# Fitting an antibody to a bacterial DNA-binding protein

The target is a DNA-binding protein from Gammaproteobacteria, or possibly one domain of it. Its site is mostly helical, with exposed glutamates beside aromatic and sulfur-containing side chains.

Target sequence: MSKDKWNLDLCGIALFAEMCGVTYDEAAQWAEDGTVPSIQMGCFRMINLARFRDDMDRGKTIFRAGGYGDD

Starting antibody Fv: VH: EVKLVESGGGLVKPGGSLKLSCTASGISFSWIGMSWVRQIPEKRLEWVASITPPQKIYYPDSVKGRFTISRDNVRNILYLQMSSLRSEDTALYYCARLGGFDYWGQGTLVTVSS VL: DIVMTQAAFSNPVTLGTSASISCRSTKSLLTSEGITVLYWYLQKPGQSPQLLIYQASNRASGVPDRFSSSGSGTDFTLRISRVEAEDVGVYYCAQSLQKPYTFGGGTKLEIK

Backbone model:
Amino acid sequence: MSKDKWNLDLCGIALFAEMCGVTYDEAAQWAEDGTVPSIQMGCFRMINLARFRDDMDRGKTIFRAGGYGDD
Amino acid sequence: EVKLVESGGGLVKPGGSLKLSCTASGISFSWIGMSWVRQIPEKRLEWVASITPPQKIYYPDSVKGRFTISRDNVRNILYLQMSSLRSEDTALYYCARLGGFDYWGQGTLVTVSS
Amino acid sequence: DIVMTQAAFSNPVTLGTSASISCRSTKSLLTSEGITVLYWYLQKPGQSPQLLIYQASNRASGVPDRFSSSGSGTDFTLRISRVEAEDVGVYYCAQSLQKPYTFGGGTKLEIK
């Protein structure tokens, strides 16, 4: 299942960090500052992988702080 | 199958420069952090550089200002430009993707000696 | 910086028995998600490091279930049940909570 984690619609910050090969703090900062799409699910901030994949599949190459709002 | 192969190591005098390369196959660098990790023989592992999405670069203080990481995402090559080399930089240098889906190359040896 | 501390050697173990390897961090590795970002690596003689455990409790692909990890906060243990000859090597703990990435000094496992 590790190869198929990118097929999830949502994932937590720690799992996204593992999938990207970065530290937890880096992935948390991306979600907090809007570099990647995320949504609040109760008390947890989740990465919106479905939107992230869709944007990359449509050719998005520039990701920066403030690029995404709260989904 | 993912394969990481380092090259460019060798013997260099203190104050010299070397450029290491890491060729990746079976993996895309798209939204993947890549790192260089070094190991003095029979000693600890030391992280020395990362380049992570979207284009953030990190170094520990021990190499900051002397080492430059870069990558070519089209050719899947990771680089480490080392300058002002010191004897304490002597180590086996690994190219790695860290994290839960890790990959490591076999390493390329850098020896800094008079 | 988060310092990861390990003893340099474990007591030699008899094949087929259990071994335990300890690691401590100077900072809690527990995230607000309840995930502990602690890693265990094995470096067999002449080889690159290979990941055994990520996020404190998940075995990496291809790692046998006789490897497990326990602990919380700042104190961690890797347990190897039914030690085999192929388990010989140096075991490193590491953290991926924050930069700089840091590794323990390694613990050598020996068979008596």

All structures and binding outcomes here are computed rather than measured. Numbering is sequential along each chain, and residues without a heavy-chain or light-chain label belong to the target. Each round modifies the incumbent, the best design so far.

## Around target Glu18, Tyr24 and Glu26

Q: In round 1, how do heavy-chain R97S and light-chain E33Y affect the starting design?

A: The variant probably underperforms it. Heavy-chain Ser97 lacks arginine's reach and loses its hydrogen bonds to the Glu18 and Met19 backbone. Light-chain Tyr33 leaves the Ile13 and Ala14 backbone to rest against Tyr24. The pose also shifts, so the cost cannot be assigned to either substitution.

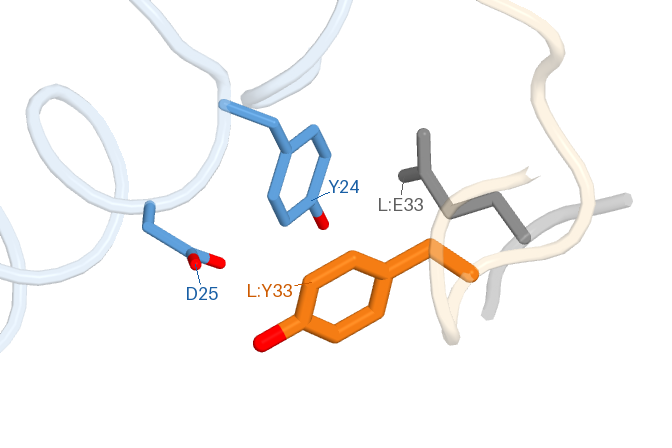
Light-chain E33Y near target Tyr24 and Asp25 (blue), with the old side chain gray, the new one orange and the old binder laid onto the new pose. Each close-up shows one of several predicted models, with close polar atoms joined by dashes; the discussion ignores those that don't recur across predictions.

Q: In round 2, is binding impaired by heavy-chain G33Y and light-chain L97Y?

A: Yes, it is predicted to be impaired. Both positions keep their backbone hydrogen bonds, while the heavy-chain tyrosine adds contact with Gly21 and Val22, and the light-chain tyrosine with Asp25. However, heavy-chain Thr52 loses its hydrogen bond to Glu26, suggesting that the added bulk disturbs neighbouring interactions.

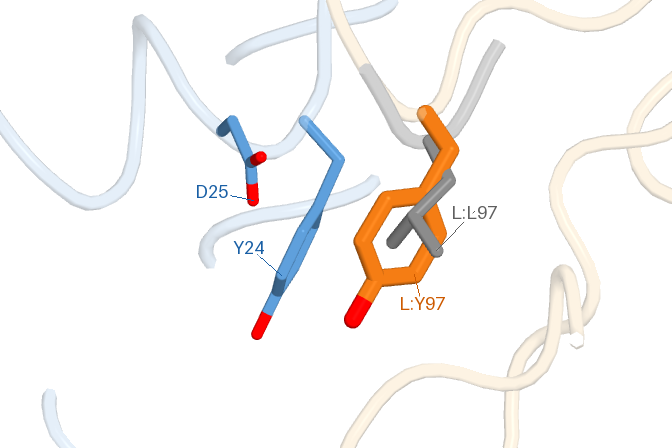
Light-chain L97Y beside target Tyr24 and Asp25.

Q: In round 3, would I regret ordering heavy-chain L98G with light-chain T31V?

A: No, predicted binding improves, and this becomes the incumbent. Light-chain Val31 lies against Tyr24 as threonine did, and heavy-chain position 98 still only grazes the target. The pose shifts: heavy-chain Trp31 leaves Trp30, Val36 and Phe52 and meets Arg53, while heavy-chain Ile32 gains Trp6 and Met19. Removing the leucine may allow this reseating, though its effect is not isolated.

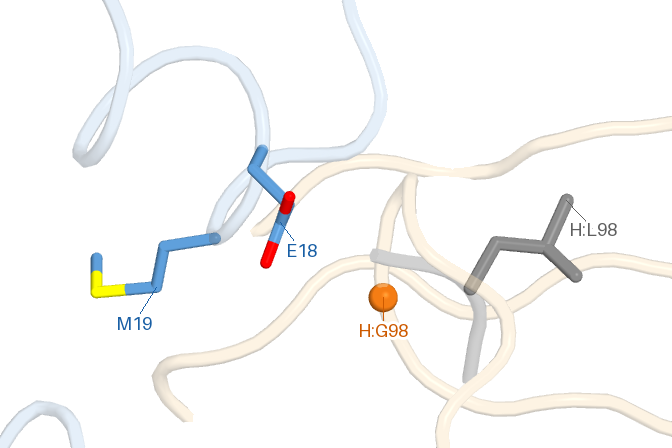
Heavy-chain L98G near target Glu18 and Met19, with the old binder laid onto the new pose.

Q: In round 4, could you tell me whether heavy-chain K56E with light-chain K99Y loses or gains affinity?

A: It loses predicted affinity. Heavy-chain position 56 still touches Trp30, but light-chain Tyr99 replaces a salt bridge to Glu26 with packing against Thr23 and Glu26. Both substitutions make the binder more negative, which together may suit this acidic patch poorly.

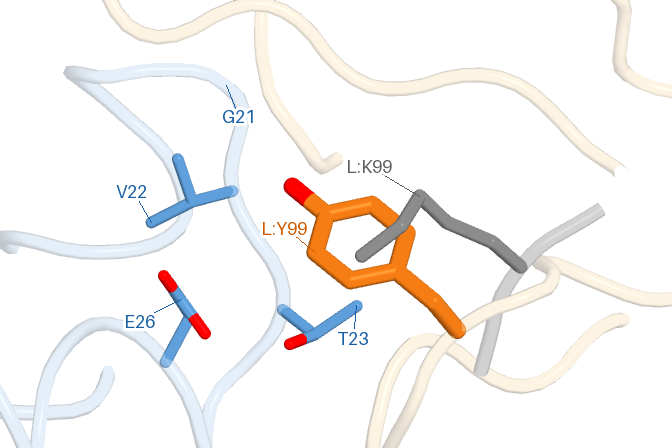
Light-chain K99Y beside target Thr23 and Glu26.

## The heavy-chain loops and the light-chain rim

Q: In round 5, is binding enhanced by heavy-chain W31K and light-chain E33D?

A: No, modelled binding is diminished. Heavy-chain Lys31 makes a salt bridge with Asp57 and reaches Trp6, but gives up tryptophan's contacts with Arg53 and Met56. The shorter light-chain Asp33 loses the hydrogen bonds to the Ile13 and Ala14 backbone. The new charge pair apparently cannot repay the combined losses.

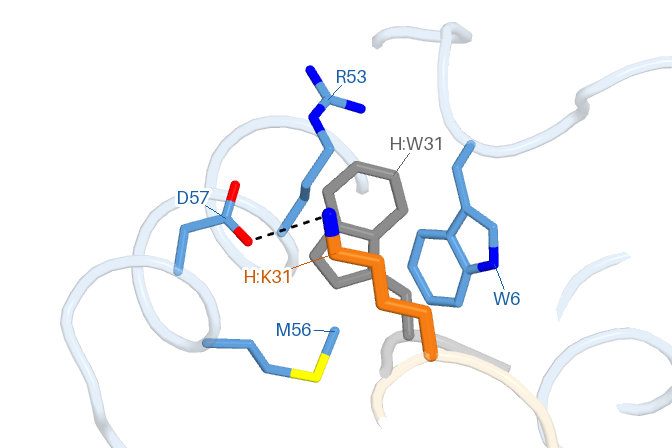
Heavy-chain W31K among target Trp6, Arg53, Met56 and Asp57.

Q: In round 6, how does heavy-chain W31K with heavy-chain T52D compare with the incumbent?

A: It probably underperforms. In a shifted pose, heavy-chain Lys31 hardly reaches the target, and heavy-chain Ile32 loses Trp6 and Met19. Heavy-chain Asp52 trades Trp30 for Val22 and sits close to Glu26, where the two negative charges plausibly repel.

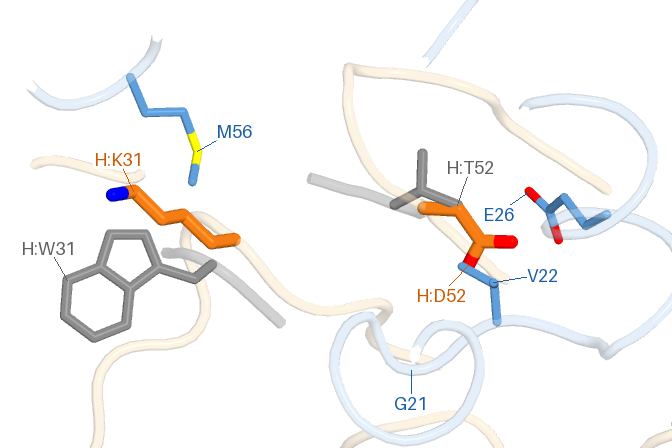
Heavy-chain W31K and T52D near target Val22, Glu26 and Met56, with the old binder laid onto the new pose.

Q: In round 7, do heavy-chain G99D and light-chain Q98I impair binding?

A: Yes, severely, according to the prediction. Heavy-chain Asp99 keeps the backbone hydrogen bond with Glu18 and adds contacts with Gly21 and Val22, but heavy-chain Ile32 loses Trp6 and Met19. Light-chain Ile98 makes no lasting contact. Confining a carboxylate near Glu18 may be costly, though the contacts alone do not explain so large a drop.

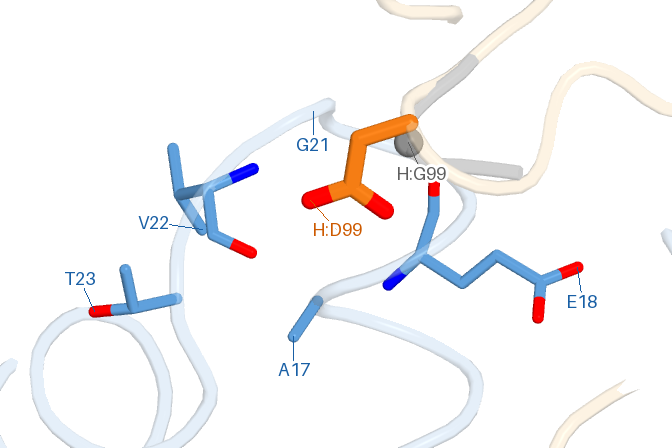
Heavy-chain G99D beside target Glu18, Gly21 and Val22.

Q: In round 8, would I regret ordering heavy-chain P54L with light-chain Q98E?

A: No, binding is expected to improve, and both substitutions enter the incumbent. Heavy-chain Leu54 meets the same Trp30, Phe52 and Phe63 as proline, while light-chain position 98 still just brushes Thr23. Leucine may fill the aromatic patch better, but no new contact accounts for the gain.

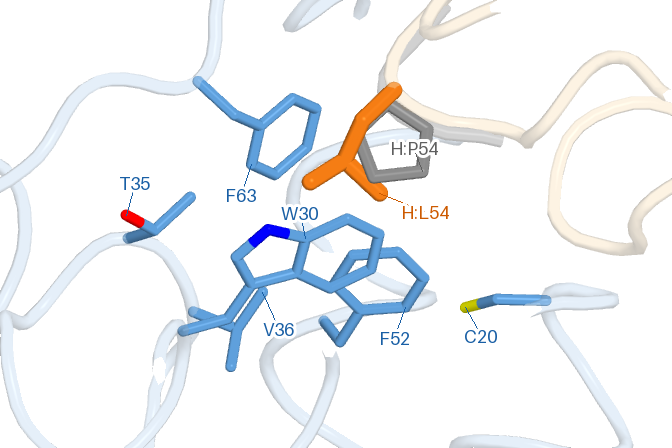
Heavy-chain P54L among target Trp30, Phe52 and Phe63.

Q: In round 9, does the variant with heavy-chain I32F and T52S lose or gain affinity?

A: It gains predicted affinity and becomes the incumbent. Heavy-chain Phe32 retains Trp6 and Met19, offering a flat ring that may suit these partners better. Heavy-chain position 52 stays marginal. Nearby, heavy-chain Trp31 gains a hydrogen bond to Asp57 and heavy-chain Leu54 reaches Val36. Either substitution could contribute.

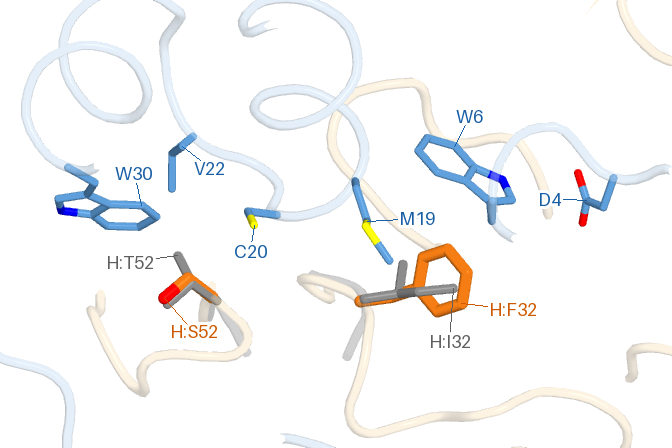
Heavy-chain I32F and T52S near target Trp6, Met19, Cys20 and Trp30.

## From target Trp6 and Met19 across to Glu26

Q: In round 10, is binding enhanced by heavy-chain F32L and D102K?

A: No, computed binding is diminished. Heavy-chain Leu32 keeps Met19 but loses Trp6, while heavy-chain position 102 is peripheral with either charge. Loss of the ring's contact with Trp6 is a plausible cause, although the charge reversal may also matter.

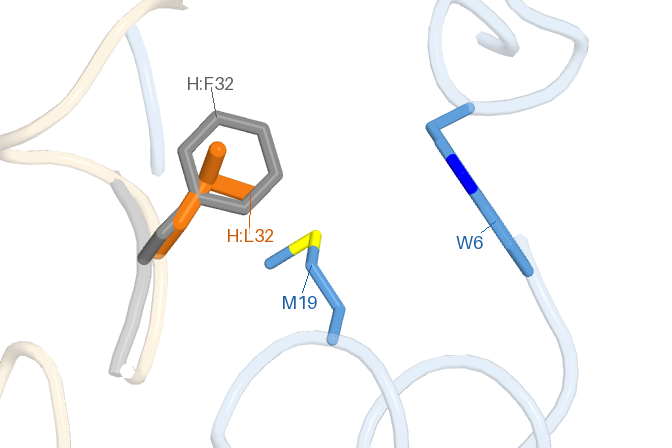
Heavy-chain F32L beside target Trp6 and Met19.

Q: In round 11, how do light-chain E33D and K99R affect the binder?

A: It probably matches the incumbent, which stays. Light-chain Arg99 preserves the salt bridge with Glu26. Light-chain Asp33 lets go of the Ile13 and Ala14 backbone but forms a hydrogen bond to Tyr24, which may compensate.

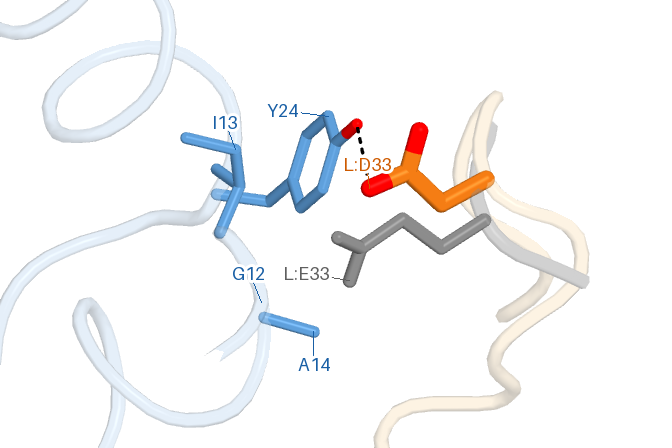
Light-chain E33D near target Ile13, Ala14 and Tyr24.

Q: In round 12, is binding impaired by heavy-chain W31K and F32T?

A: Yes, the model has it impaired. Heavy-chain Lys31 pairs with Asp57 and touches Trp6, but loses tryptophan's contacts with Met19 and Arg53. Heavy-chain Thr32 loses Trp6 and scarcely reaches Met19. Removing both rings probably leaves too little nonpolar surface here.

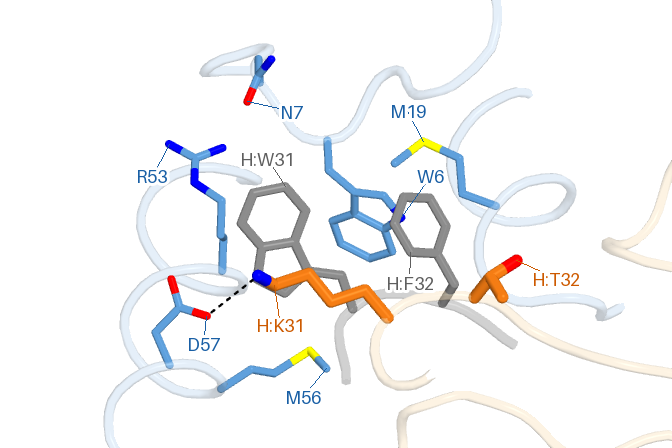
Heavy-chain W31K and F32T near target Trp6, Met19, Arg53 and Asp57.

Q: In round 13, would I regret ordering heavy-chain R97K with light-chain K99I?

A: Not really; predicted binding is about the same, and the incumbent stays. Heavy-chain position 97 only skims Trp6 either way. Light-chain Ile99 loses the Glu26 salt bridge, and heavy-chain Tyr58 loses its hydrogen bond to Glu26. These interactions may bring little net benefit, perhaps because water competes for them.

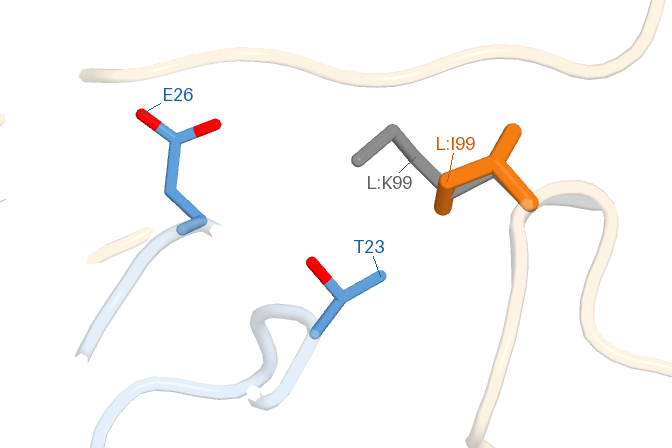
Light-chain K99I near target Thr23 and Glu26.

## Around target Phe52 and Arg53

Q: In round 14, could you tell me whether the variant with heavy-chain W31S and F32I loses or gains affinity?

A: It is predicted to lose affinity. Heavy-chain Ser31 touches Arg53 and Met56 but lacks tryptophan's contact with Met19 and hydrogen bond to Asp57. Heavy-chain Ile32 still meets Trp6 and Met19. The smaller side chains probably cover this surface less fully.

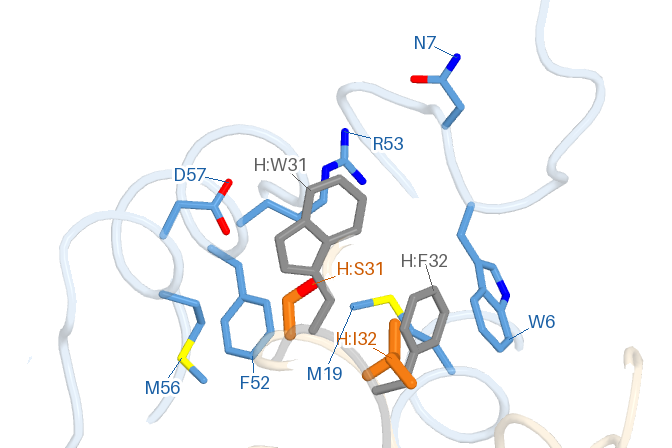
Heavy-chain W31S and F32I near target Trp6, Met19, Arg53 and Met56.

Q: In round 15, is binding enhanced by heavy-chain L54P and G98I?

A: No, predicted binding is greatly diminished. Heavy-chain Pro54 keeps the aromatic partners but loses Val36. Heavy-chain Ile98 makes only glancing contact with Glu18, and light-chain Gln55 loses its hydrogen bond to the Ala14 backbone. A branched side chain in place of glycine may strain the loop, but the contacts do not explain the size of the loss.

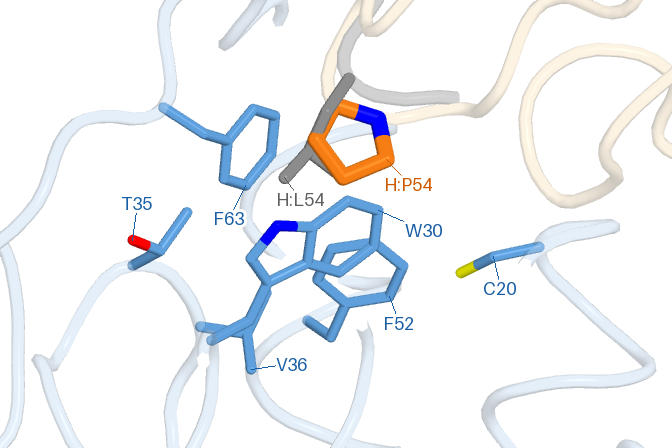
Heavy-chain L54P among target Trp30, Val36, Phe52 and Phe63.

## The whole interface

The best design is the incumbent from round 9, carrying heavy-chain I32F, T52S, P54L and L98G with light-chain T31V and Q98E. It is predicted to bind far better than the start, and its interface is modelled with confidence.

Final design: VH: EVKLVESGGGLVKPGGSLKLSCTASGISFSWFGMSWVRQIPEKRLEWVASISPLQKIYYPDSVKGRFTISRDNVRNILYLQMSSLRSEDTALYYCARGGGFDYWGQGTLVTVSS VL: DIVMTQAAFSNPVTLGTSASISCRSTKSLLVSEGITVLYWYLQKPGQSPQLLIYQASNRASGVPDRFSSSGSGTDFTLRISRVEAEDVGVYYCAQSLEKPYTFGGGTKLEIK

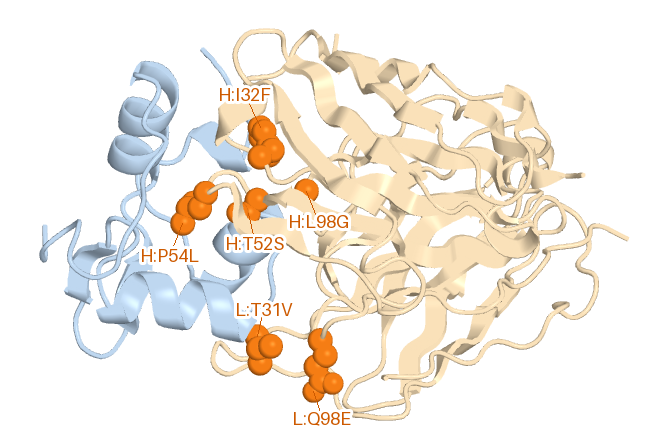
The final complex, with the target pale blue, the binder pale orange and side chains that differ from the start as orange spheres.

The predictions favor large nonpolar side chains on the heavy chain: tryptophan at position 31 against Met19, Arg53 and Asp57, phenylalanine at 32 against Trp6 and Met19, and leucine at 54 among Trp30, Val36, Phe52 and Phe63. They also favor glycine at heavy-chain positions 33, 98 and 99, with 33 and 99 forming backbone hydrogen bonds to Met19 and Glu18, respectively.

Light-chain Tyr39 and Gln55 form hydrogen bonds to Glu18, and light-chain Tyr101 to the Gly21 and Thr23 backbone, though no round varies them. Light-chain Val31 covers Tyr24. Aspartate at light-chain position 33, and arginine or isoleucine at light-chain position 99, appear tolerable.

The predictions argue against shrinking the heavy-chain aromatic pair, adding bulk at those glycines, or placing acids close to Glu18 and Glu26. Because every round changes two residues, each preference for a single position remains an inference.